The target is the bacillithiol system redox-active protein YtxJ from Candidatus Parcubacteria bacterium; the sequence shown may be one domain of it.

Target sequence: MLIVFKHSKTCPVSMAAKERLSAVDYLLPDIYELIVQESGELSQLIAQELELKHESPQVLVIHQGKLVYDQDHDKIRGDELVDFVKNLQRENK

The binder is a 94-residue minibinder, and it begins as this sequence.

Starting design: GNERTFRFGDLVFRVEVDGVEIVGELFPISENMFAVGFKFPADASDAELEKAFEEIREQAEEFAKENGLKVHVEPFRKNHPMLLVFRRPRESDQ

Backbone model:
Amino acid sequence: MLIVFKHSKTCPVSMAAKERLSAVDYLLPDIYELIVQESGELSQLIAQELELKHESPQVLVIHQGKLVYDQDHDKIRGDELVDFVKNLQRENK
Amino acid sequence: GNERTFRFGDLVFRVEVDGVEIVGELFPISENMFAVGFKFPADASDAELEKAFEEIREQAEEFAKENGLKVHVEPFRKNHPMLLVFRRPRESDQ
């Protein structure tokens, strides 16, 4: 599975979300961070391909070519993401 | 679905950093898009990391050219996983 976190380096909401994810990242596969100031075109191309509204901050989980989880802004919760990923790993192991 | 979207054989993106082989991990995104992710050693020298990044970029660009794909290479950031994204061309690609 691919975990992508879209991050804005200058946005306090995005920095707070990053901190919440960092608190649980040891329980997760590697998180691939896209900085929207640097990779805005790529971030929008991924959103278009997945038919997802582009947000920052935003966390995505992509599994076997399909978007299976997304949350943005204050809805980004570390415990929720960990629970989702654990359940997904259990079903596919 | 029954996707065979990015079955380009078993081509693997590889580099060596401080005597350790780093192998890219393949992530299907959709029928038209996939990513390759790399995680580098945290204590690797800047020179080795920059050389590895350039080698990966060259491999990615060659693979894209050989397969008629577009590739997006994320900027190098020390201590961060690196992501490459390959996609099928779109009509808007000029």
């Amino acid at each position: 599975m691919l975990i992508v976190f879209k991050h804005s380096k200058t946005c306090p909401v995005s920095m707070a979300a990053k901190e919440r994810l960092s608190a649980v990242d040891y329980l997760l596969p590697d998180i691939y961070e896209l900085i929207v100031q640097e990779s805005g075109e790529l971030s929008q191309l991924i959103a278009q391909e997945l038919e997802l509204k582009h947000e920052s901050p935003q966390v995505l989980v992509i599994h076997q070519g399909k978007l299976v989880y997304d949350q943005d802004h204050d809805k980004i919760r570390g415990d929720e993401l960990v629970d989702f990923v654990k359940n997904l790993q259990r079903e596919n192991k | 679905g029954n996707e065979r979207t990015f079955r380009f054989g078993d081509l693997v993106f590889r580099v060596e950093v401080d005597g350790v082989e780093i192998v890219g991990e393949l992530f299907p995104i959709s029928e038209n898009m996939f990513a390759v992710g790399f995680k580098f050693p945290a204590d690797a020298s800047d020179a080795e990391l920059e050389k590895a990044f350039e080698e990966i970029r060259e491999q990615a660009e060659e693979f894209a050219k050989e397969n008629g794909l577009k590739v997006h290479v994320e900027p190098f950031r020390k201590n961060h996983p690196m992501l490459l994204v390959f996609r099928r061309p779109r009509e808007s690609d000029q």

Every structure here is computed, and so is every outcome: each shift in binding is a prediction model's interface score for that variant, not a measurement.

In the starting model, the binder lays strands 3 to 6 against the target. Binder Phe27 and Ile29 pack on a greasy patch that includes target Leu2, Leu50 and Ile62, while the backbone of binder Pro28 hydrogen-bonds to the backbone of target Gly65. Binder Met33 and His72 cover target Leu45, with target Ile46 and Leu42 close by. Charge frames this core: binder Lys39 pairs with target Asp30, and binder Arg77 with target Glu33. Each variant below changes one or two binder residues and is compared with the best design so far, the baseline.

Does combining N32P, in a loop, with R77E, in another loop, hurt the binder's binding?

Result: Yes, predicted binding gets worse, and the baseline stays. Asn32 hydrogen-bonds to target Glu49, and Pro32 makes no steady contact. Arg77 pairs with target Glu33 and packs on target Ile35; Glu77 instead pairs with target Lys9 but sits near target Glu33 and Glu38. Like charges there probably contribute, though the two replacements aren't separated.

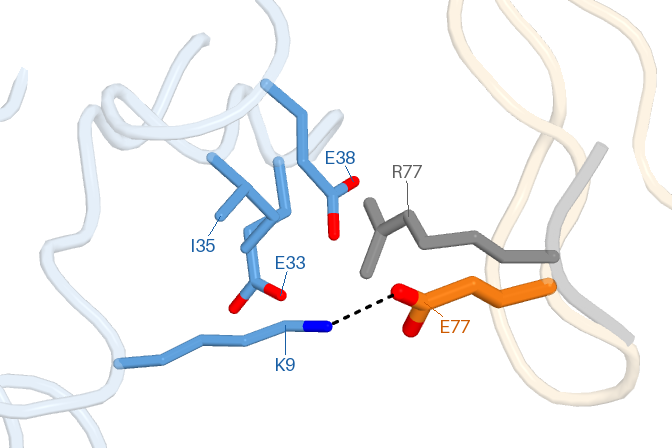
Close-up of R77E, with the old side chain gray, the new one orange, and target residues Lys9, Glu33, Ile35 and Glu38 blue. Only one of the repeated predictions is pictured each time, with dashes for its possible hydrogen bonds; a bond that most other predictions lack is treated as absent in the text.

Quick question: do I29W, on strand 3, and H72A, on strand 5, together make the binder bind the target better?

Result: No, it is predicted to bind far worse, so the baseline holds. Trp29 still packs on target Leu2, Leu50 and Ile62, and adds Ile46. Ala72 keeps only a faint touch on target Leu45, where His72 packs on both Leu42 and Leu45. Binder Met33 also loses its packing on target Ile46. A plausible reading is that the larger ring disturbs its neighbours while the small alanine leaves a gap, but the pair can't be untangled.

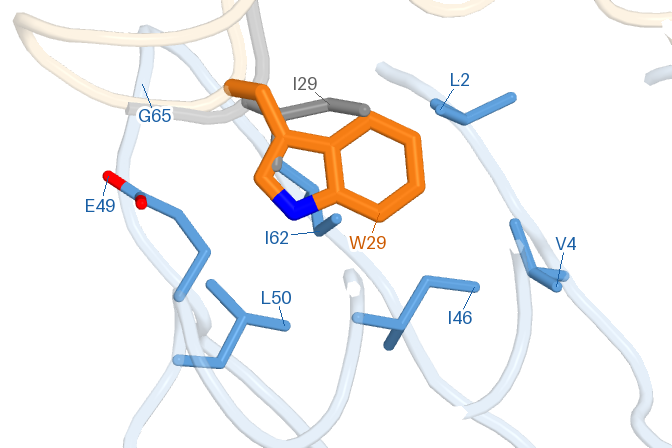
Close-up of I29W, with target residues Leu2, Val4, Ile46, Glu49, Leu50, Ile62 and Gly65 drawn.

Is the variant with E74V, on strand 5, and P81K, on strand 6, predicted to strengthen or weaken binding to the target?

Result: Predicted to strengthen it, and both replacements carry forward into a new baseline. Glu74 packs on target Leu34 and Leu42 and hydrogen-bonds to target Ser39; Val74 keeps only Leu34. Pro81 packs on target Tyr32, whereas Lys81 pairs with target Asp30 and hydrogen-bonds to the backbone of target Ile31. The new opposite-charge pair is a likely contributor, even though Arg77 loses its own pairing with target Glu33. How much each replacement adds is unknown.

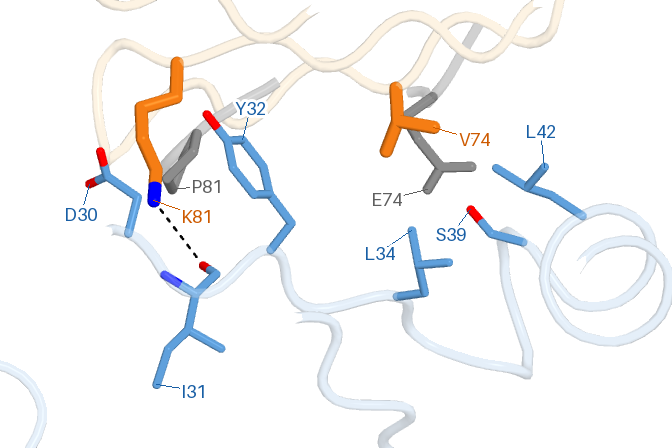
Close-up of E74V and P81K, with target residues Asp30, Ile31, Tyr32, Leu34, Ser39 and Leu42 drawn.

Does K78E, in the loop after strand 5, make this a better binder?

Result: No, it's predicted to be no different, and the baseline stays. Neither Lys78 nor Glu78 makes steady contact with the target, which fits the flat outcome. Binder Arg90 does pick up a charge pair with target Glu49, but no clear gain comes with it.

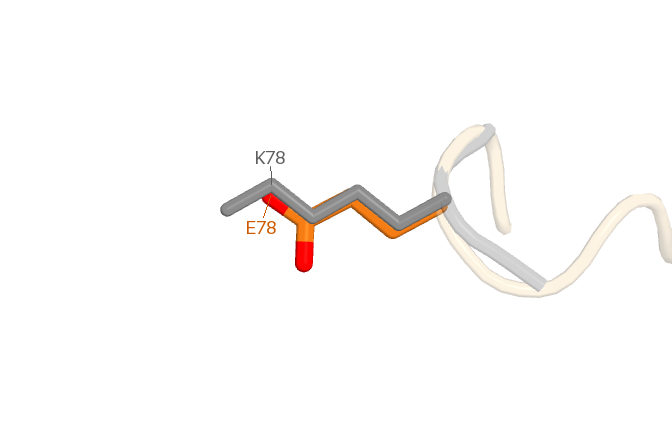
Close-up of K78E, where no target residue is close enough to be drawn.

Rank the variant with A35M, on strand 4, and R90F, in the loop near the end of the chain, against the baseline: which binds the target more strongly?

Result: The baseline, by a large predicted margin, so neither replacement is kept. Met35 gains packing on target Ile46, where Ala35 only grazes target Leu2. Phe90 keeps Arg90's packing on target Leu45 but loses its hydrogen bond to target Gln48. Elsewhere, binder Ile29 lets go of target Leu2 and Val74 of target Leu34. Perhaps the bulkier Met35 shifts the packing, but Phe90 could share the blame.

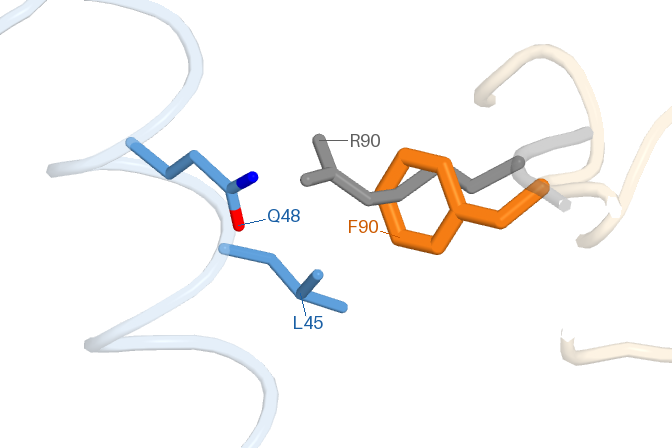
Close-up of R90F, with target residues Leu45 and Gln48 drawn.

Is V23R, on strand 3, a neutral change as far as binding goes?

Result: Yes, predicted binding is essentially neutral, and the baseline is unchanged. Neither Val23 nor Arg23 makes steady contact with the target. With the side chain away from the interface, even a switch from greasy to charged appears to matter little.

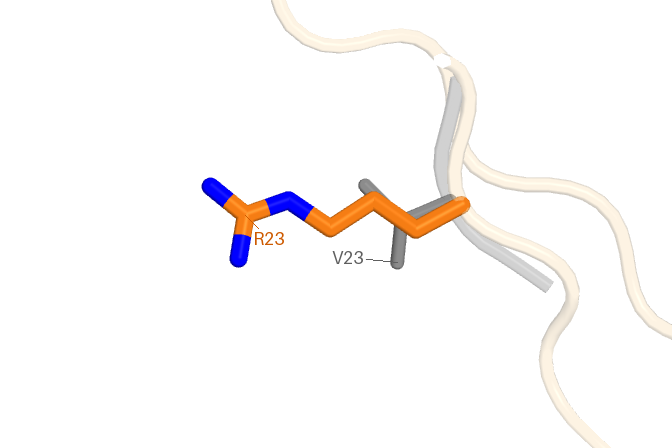
Close-up of V23R, where no target residue is close enough to be drawn.

Does P28D, on strand 3, hurt the binder's binding?

Result: No, predicted binding is about the same, and the baseline keeps Pro28. The contact here runs backbone to backbone, with target Gly65, and Asp28 preserves it. Because the side chain isn't what makes that bond, its identity probably counts for less.

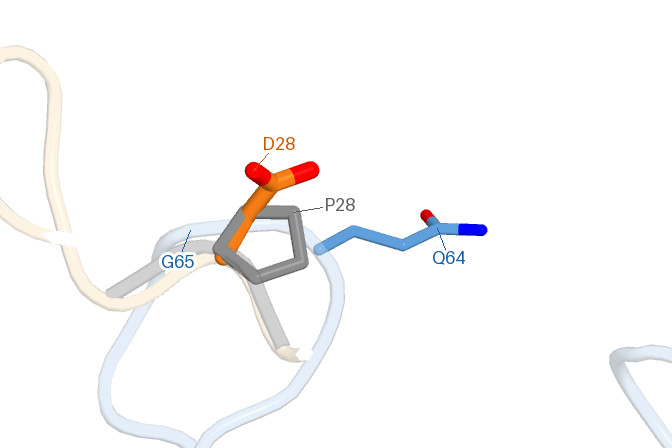
Close-up of P28D, with target residues Gln64 and Gly65 drawn.

Quick question: does F76I, on strand 5, make the binder bind the target better?

Result: Yes, predicted binding goes up, and Ile76 joins the baseline. Phe76 packs on target Tyr32 and Glu33; Ile76 keeps only Tyr32. Meanwhile binder Lys39 gains packing on target Asp30, and Lys81 on target Tyr32. The smaller side chain may give these lysines more room, which would be worth more than the lost contact.

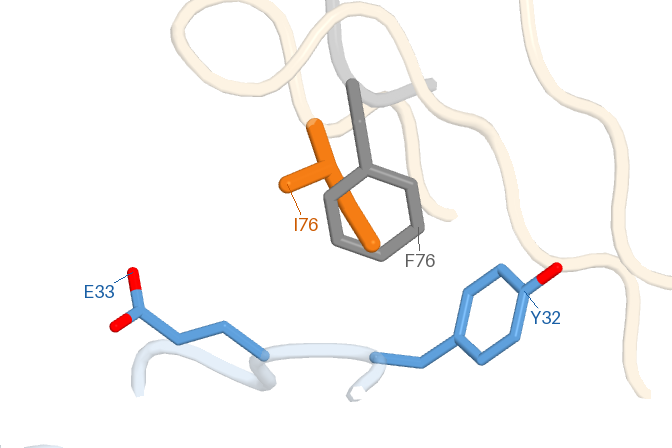
Close-up of F76I, with target residues Tyr32 and Glu33 drawn.

Is the variant with M33F, on strand 4, and K81L, on strand 6, predicted to strengthen or weaken binding to the target?

Result: Neither; predicted binding stays about the same, and the baseline keeps Met33 and Lys81. Phe33 packs on the same target residues as Met33: Leu45, Ile46 and Glu49. Leu81 still packs on target Asp30 and Tyr32 but gives up the charge pair with Asp30 and the hydrogen bond to the backbone of Ile31. One greasy side chain standing in for another fits at 33; at 81, either the lost polar contacts cost little or Phe33 offsets them.

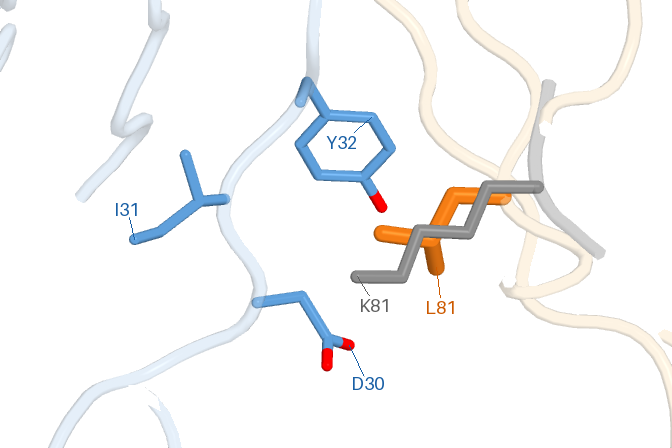
Close-up of K81L, with target residues Asp30, Ile31 and Tyr32 drawn.

Does pairing M33Q, on strand 4, with R87Y, on strand 6, make this a better binder?

Result: No, a much worse one by prediction, and the baseline stands. Gln33 still packs on target Leu45 and Glu49 but loses Ile46. Tyr87 packs on target Leu45 just as Arg87 does. Binder Asn32 and Arg90 also lose their hydrogen bonds to target Glu49 and Gln48. A polar side chain suits the greasy surface at 33 poorly, a likely factor, though Tyr87 isn't cleared.

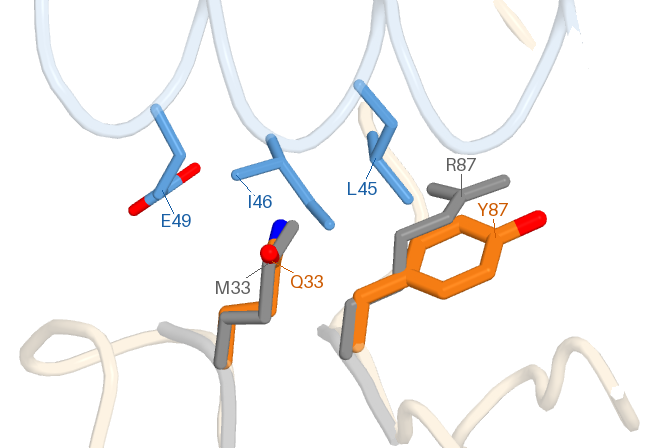
Close-up of M33Q and R87Y, with target residues Leu45, Ile46 and Glu49 drawn.

Rank V85P, on strand 6, against the baseline: which binds the target more strongly?

Result: The baseline, by a wide predicted margin, so Val85 stays. Both Val85 and Pro85 pack on target Leu42, so direct contact doesn't explain the drop. Binder Asn32 loses its hydrogen bond to target Glu49, a small change beside so large a loss. More likely, proline disturbs the strand itself, since its backbone has no N-H to offer a neighbouring strand.

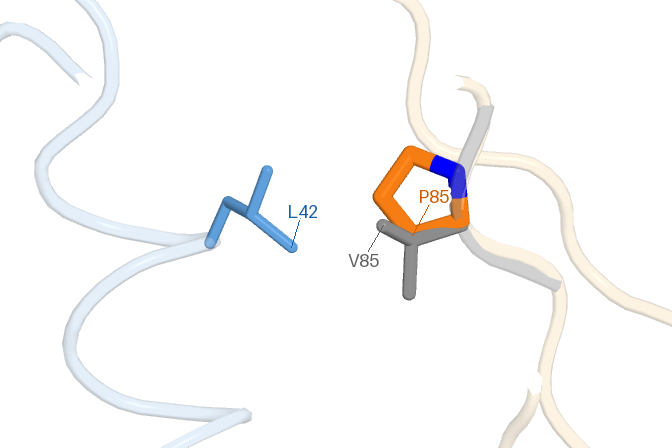
Close-up of V85P, with target residue Leu42 drawn.

Is the combination of M33N, on strand 4, and L83F, on strand 6, a neutral change as far as binding goes?

Result: No, it's predicted to be detrimental, and the baseline is kept. Asn33 gains a hydrogen bond to target Glu49 but no longer packs on target Leu45 and Ile46. Phe83 holds on to target Tyr32 and adds Leu2, while binder Ile29 loses both Leu2 and Leu50. Trading greasy packing for one polar contact looks like a poor exchange at 33, but Phe83 may also be crowding Ile29.

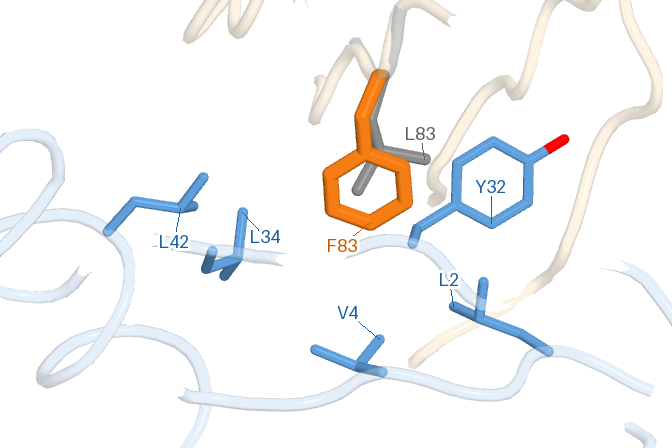
Close-up of L83F, with target residues Leu2, Val4, Tyr32, Leu34 and Leu42 drawn.

Does joining N32D, in the loop before strand 4, with R87F, on strand 6, hurt the binder's binding?

Result: Yes, predicted binding falls sharply, and the baseline remains. Asp32 puts a negative charge near target Glu49, where Asn32 hydrogen-bonds. Phe87 makes no steady contact, whereas Arg87 packs on target Leu45. Binder Lys81 also loses its charge pair with target Asp30. Repulsion at 32 is a reasonable suspect, but the two replacements can't be told apart.

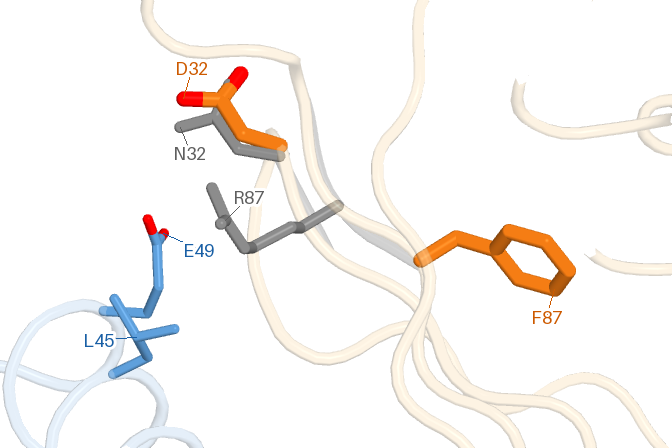
Close-up of N32D and R87F, with target residues Leu45 and Glu49 drawn.

Quick question: does R4H, on strand 1, make the binder bind the target better?

Result: No, predicted binding stays about the same, and Arg4 remains in the baseline. Neither Arg4 nor His4 makes steady contact with the target, so there is little for the replacement to alter.

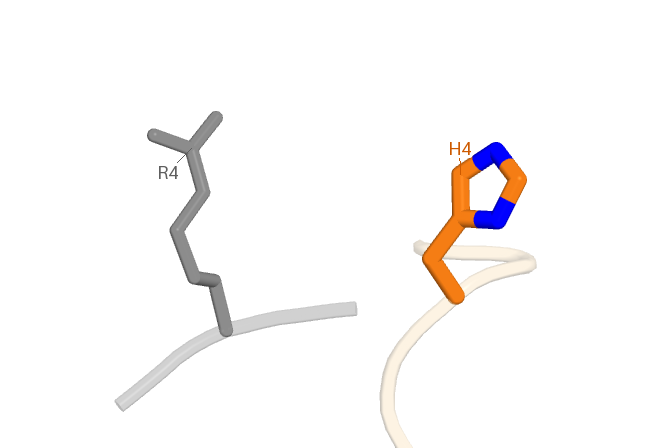
Close-up of R4H, with the old binder laid onto the new pose and no target residue close enough to be drawn.

Is the variant with E16R, on strand 2, and K51R, on helix 1, predicted to strengthen or weaken binding to the target?

Result: Predicted to strengthen it, and both arginines enter the baseline. Yet neither position makes steady contact with the target before or after, and binder Asn32 even loses its hydrogen bond to target Glu49. The contacts don't explain this gain. E16R does make the binder more positive, which might help near an acidic surface, but that is only a guess.

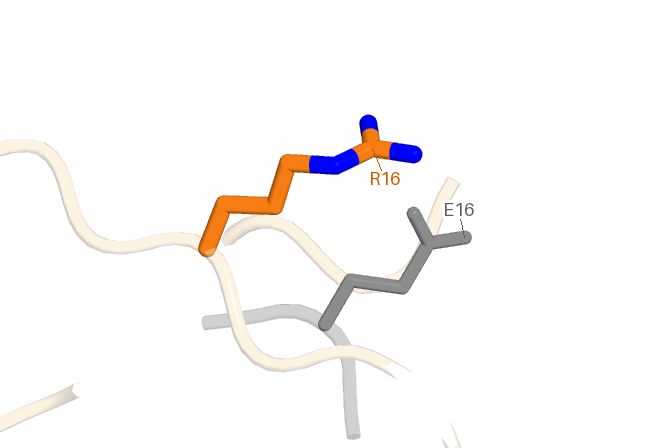
Close-up of E16R, with the old binder laid onto the new pose and no target residue close enough to be drawn.

Does N32S, in the loop before strand 4, make this a better binder?

Result: No, it's predicted to be no different, and the baseline keeps Asn32. In this baseline Asn32 only grazes target Glu49, while Ser32 hydrogen-bonds to it. Regaining that bond brings no clear benefit, so it is probably worth little here.

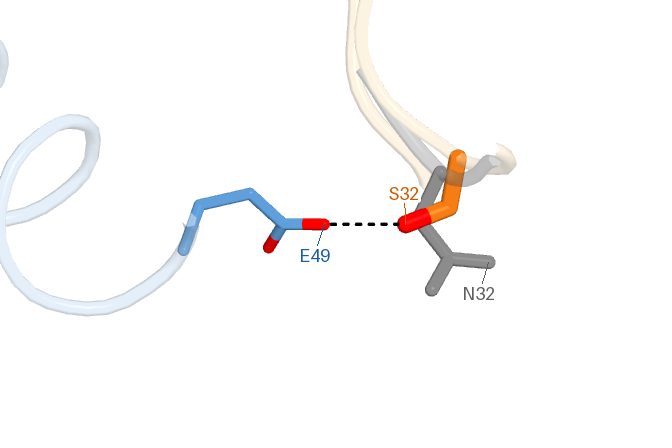
Close-up of N32S, with target residue Glu49 drawn.

Rank the variant with P28N, on strand 3, and M33R, on strand 4, against the baseline: which binds the target more strongly?

Result: The baseline, by a large predicted margin, so both replacements are dropped. Asn28 keeps the backbone bond to target Gly65. Arg33 pairs with target Glu49 but loses Met33's packing on target Leu45 and Ile46, and binder Arg87 and Arg90 come away from Leu45 too. The lost greasy packing probably outweighs the new charge pair, though Asn28 isn't ruled out.

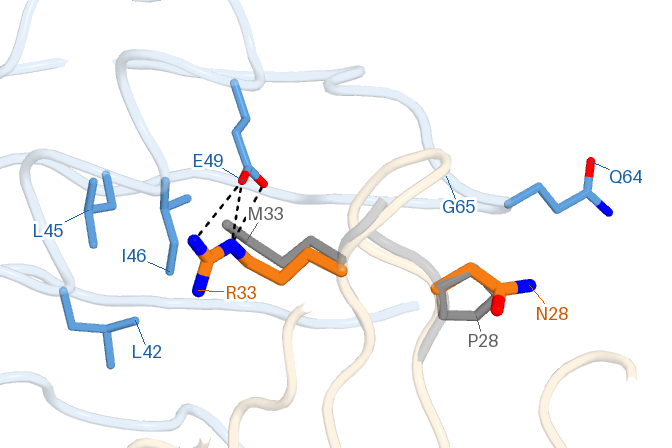
Close-up of M33R and P28N, with target residues Leu42, Leu45, Ile46, Glu49, Gln64 and Gly65 drawn.

The best design therefore carries E74V, P81K, F76I, E16R and K51R, and is predicted to bind far better than the starting one.

Final design: GNERTFRFGDLVFRVRVDGVEIVGELFPISENMFAVGFKFPADASDAELERAFEEIREQAEEFAKENGLKVHVVPIRKNHKMLLVFRRPRESDQ

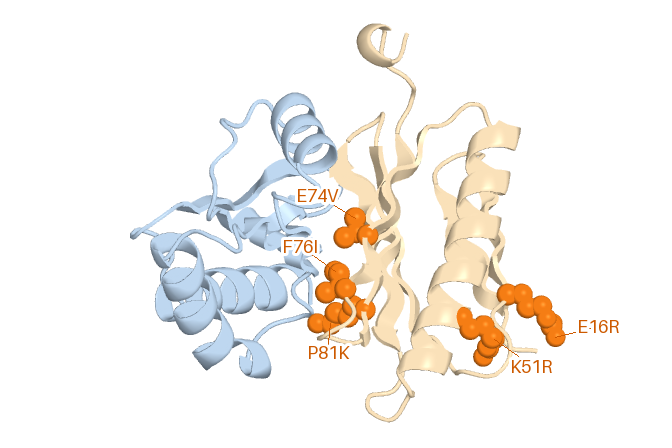
The whole final complex, with the target pale blue, the binder pale orange, and the side chains that differ from the start shown as orange spheres.

What does this target want from a binder? The predictions favor a greasy centre. Binder Phe27 and Ile29 cover target Leu2, Leu50 and Ile62, and Met33 covers Leu45 and Ile46. At 33, phenylalanine is tolerated, while glutamine, asparagine and arginine all appear in weaker variants, each alongside a second replacement. Along strands 5 and 6, the best design places Val74 on target Leu34, Ile76 and Leu83 on Tyr32, and Val85 on Leu42.

Around that centre, positive charge suits the target's acidic residues: binder Lys39 and Lys81 face Asp30, and Arg90 reaches Glu49. Lys81 arrives in a favorable pair, yet leucine there, together with M33F, scores about the same, so its charge looks helpful rather than essential. At 28 the backbone bond to target Gly65 matters more than the side chain, since aspartate is tolerated. Position 32 accepts serine as readily as asparagine.

The predictions advise against proline at 85, and suggest caution with acidic residues near target Glu33, Glu38 and Glu49, with polar replacements at 33, and with bulkier ones at 29 and 35; apart from the proline, these warnings rest on paired replacements. Positions away from the interface, such as 4, 23 and 78, tolerate change, but the unexplained gain from E16R and K51R shows that contacts alone don't tell the whole story.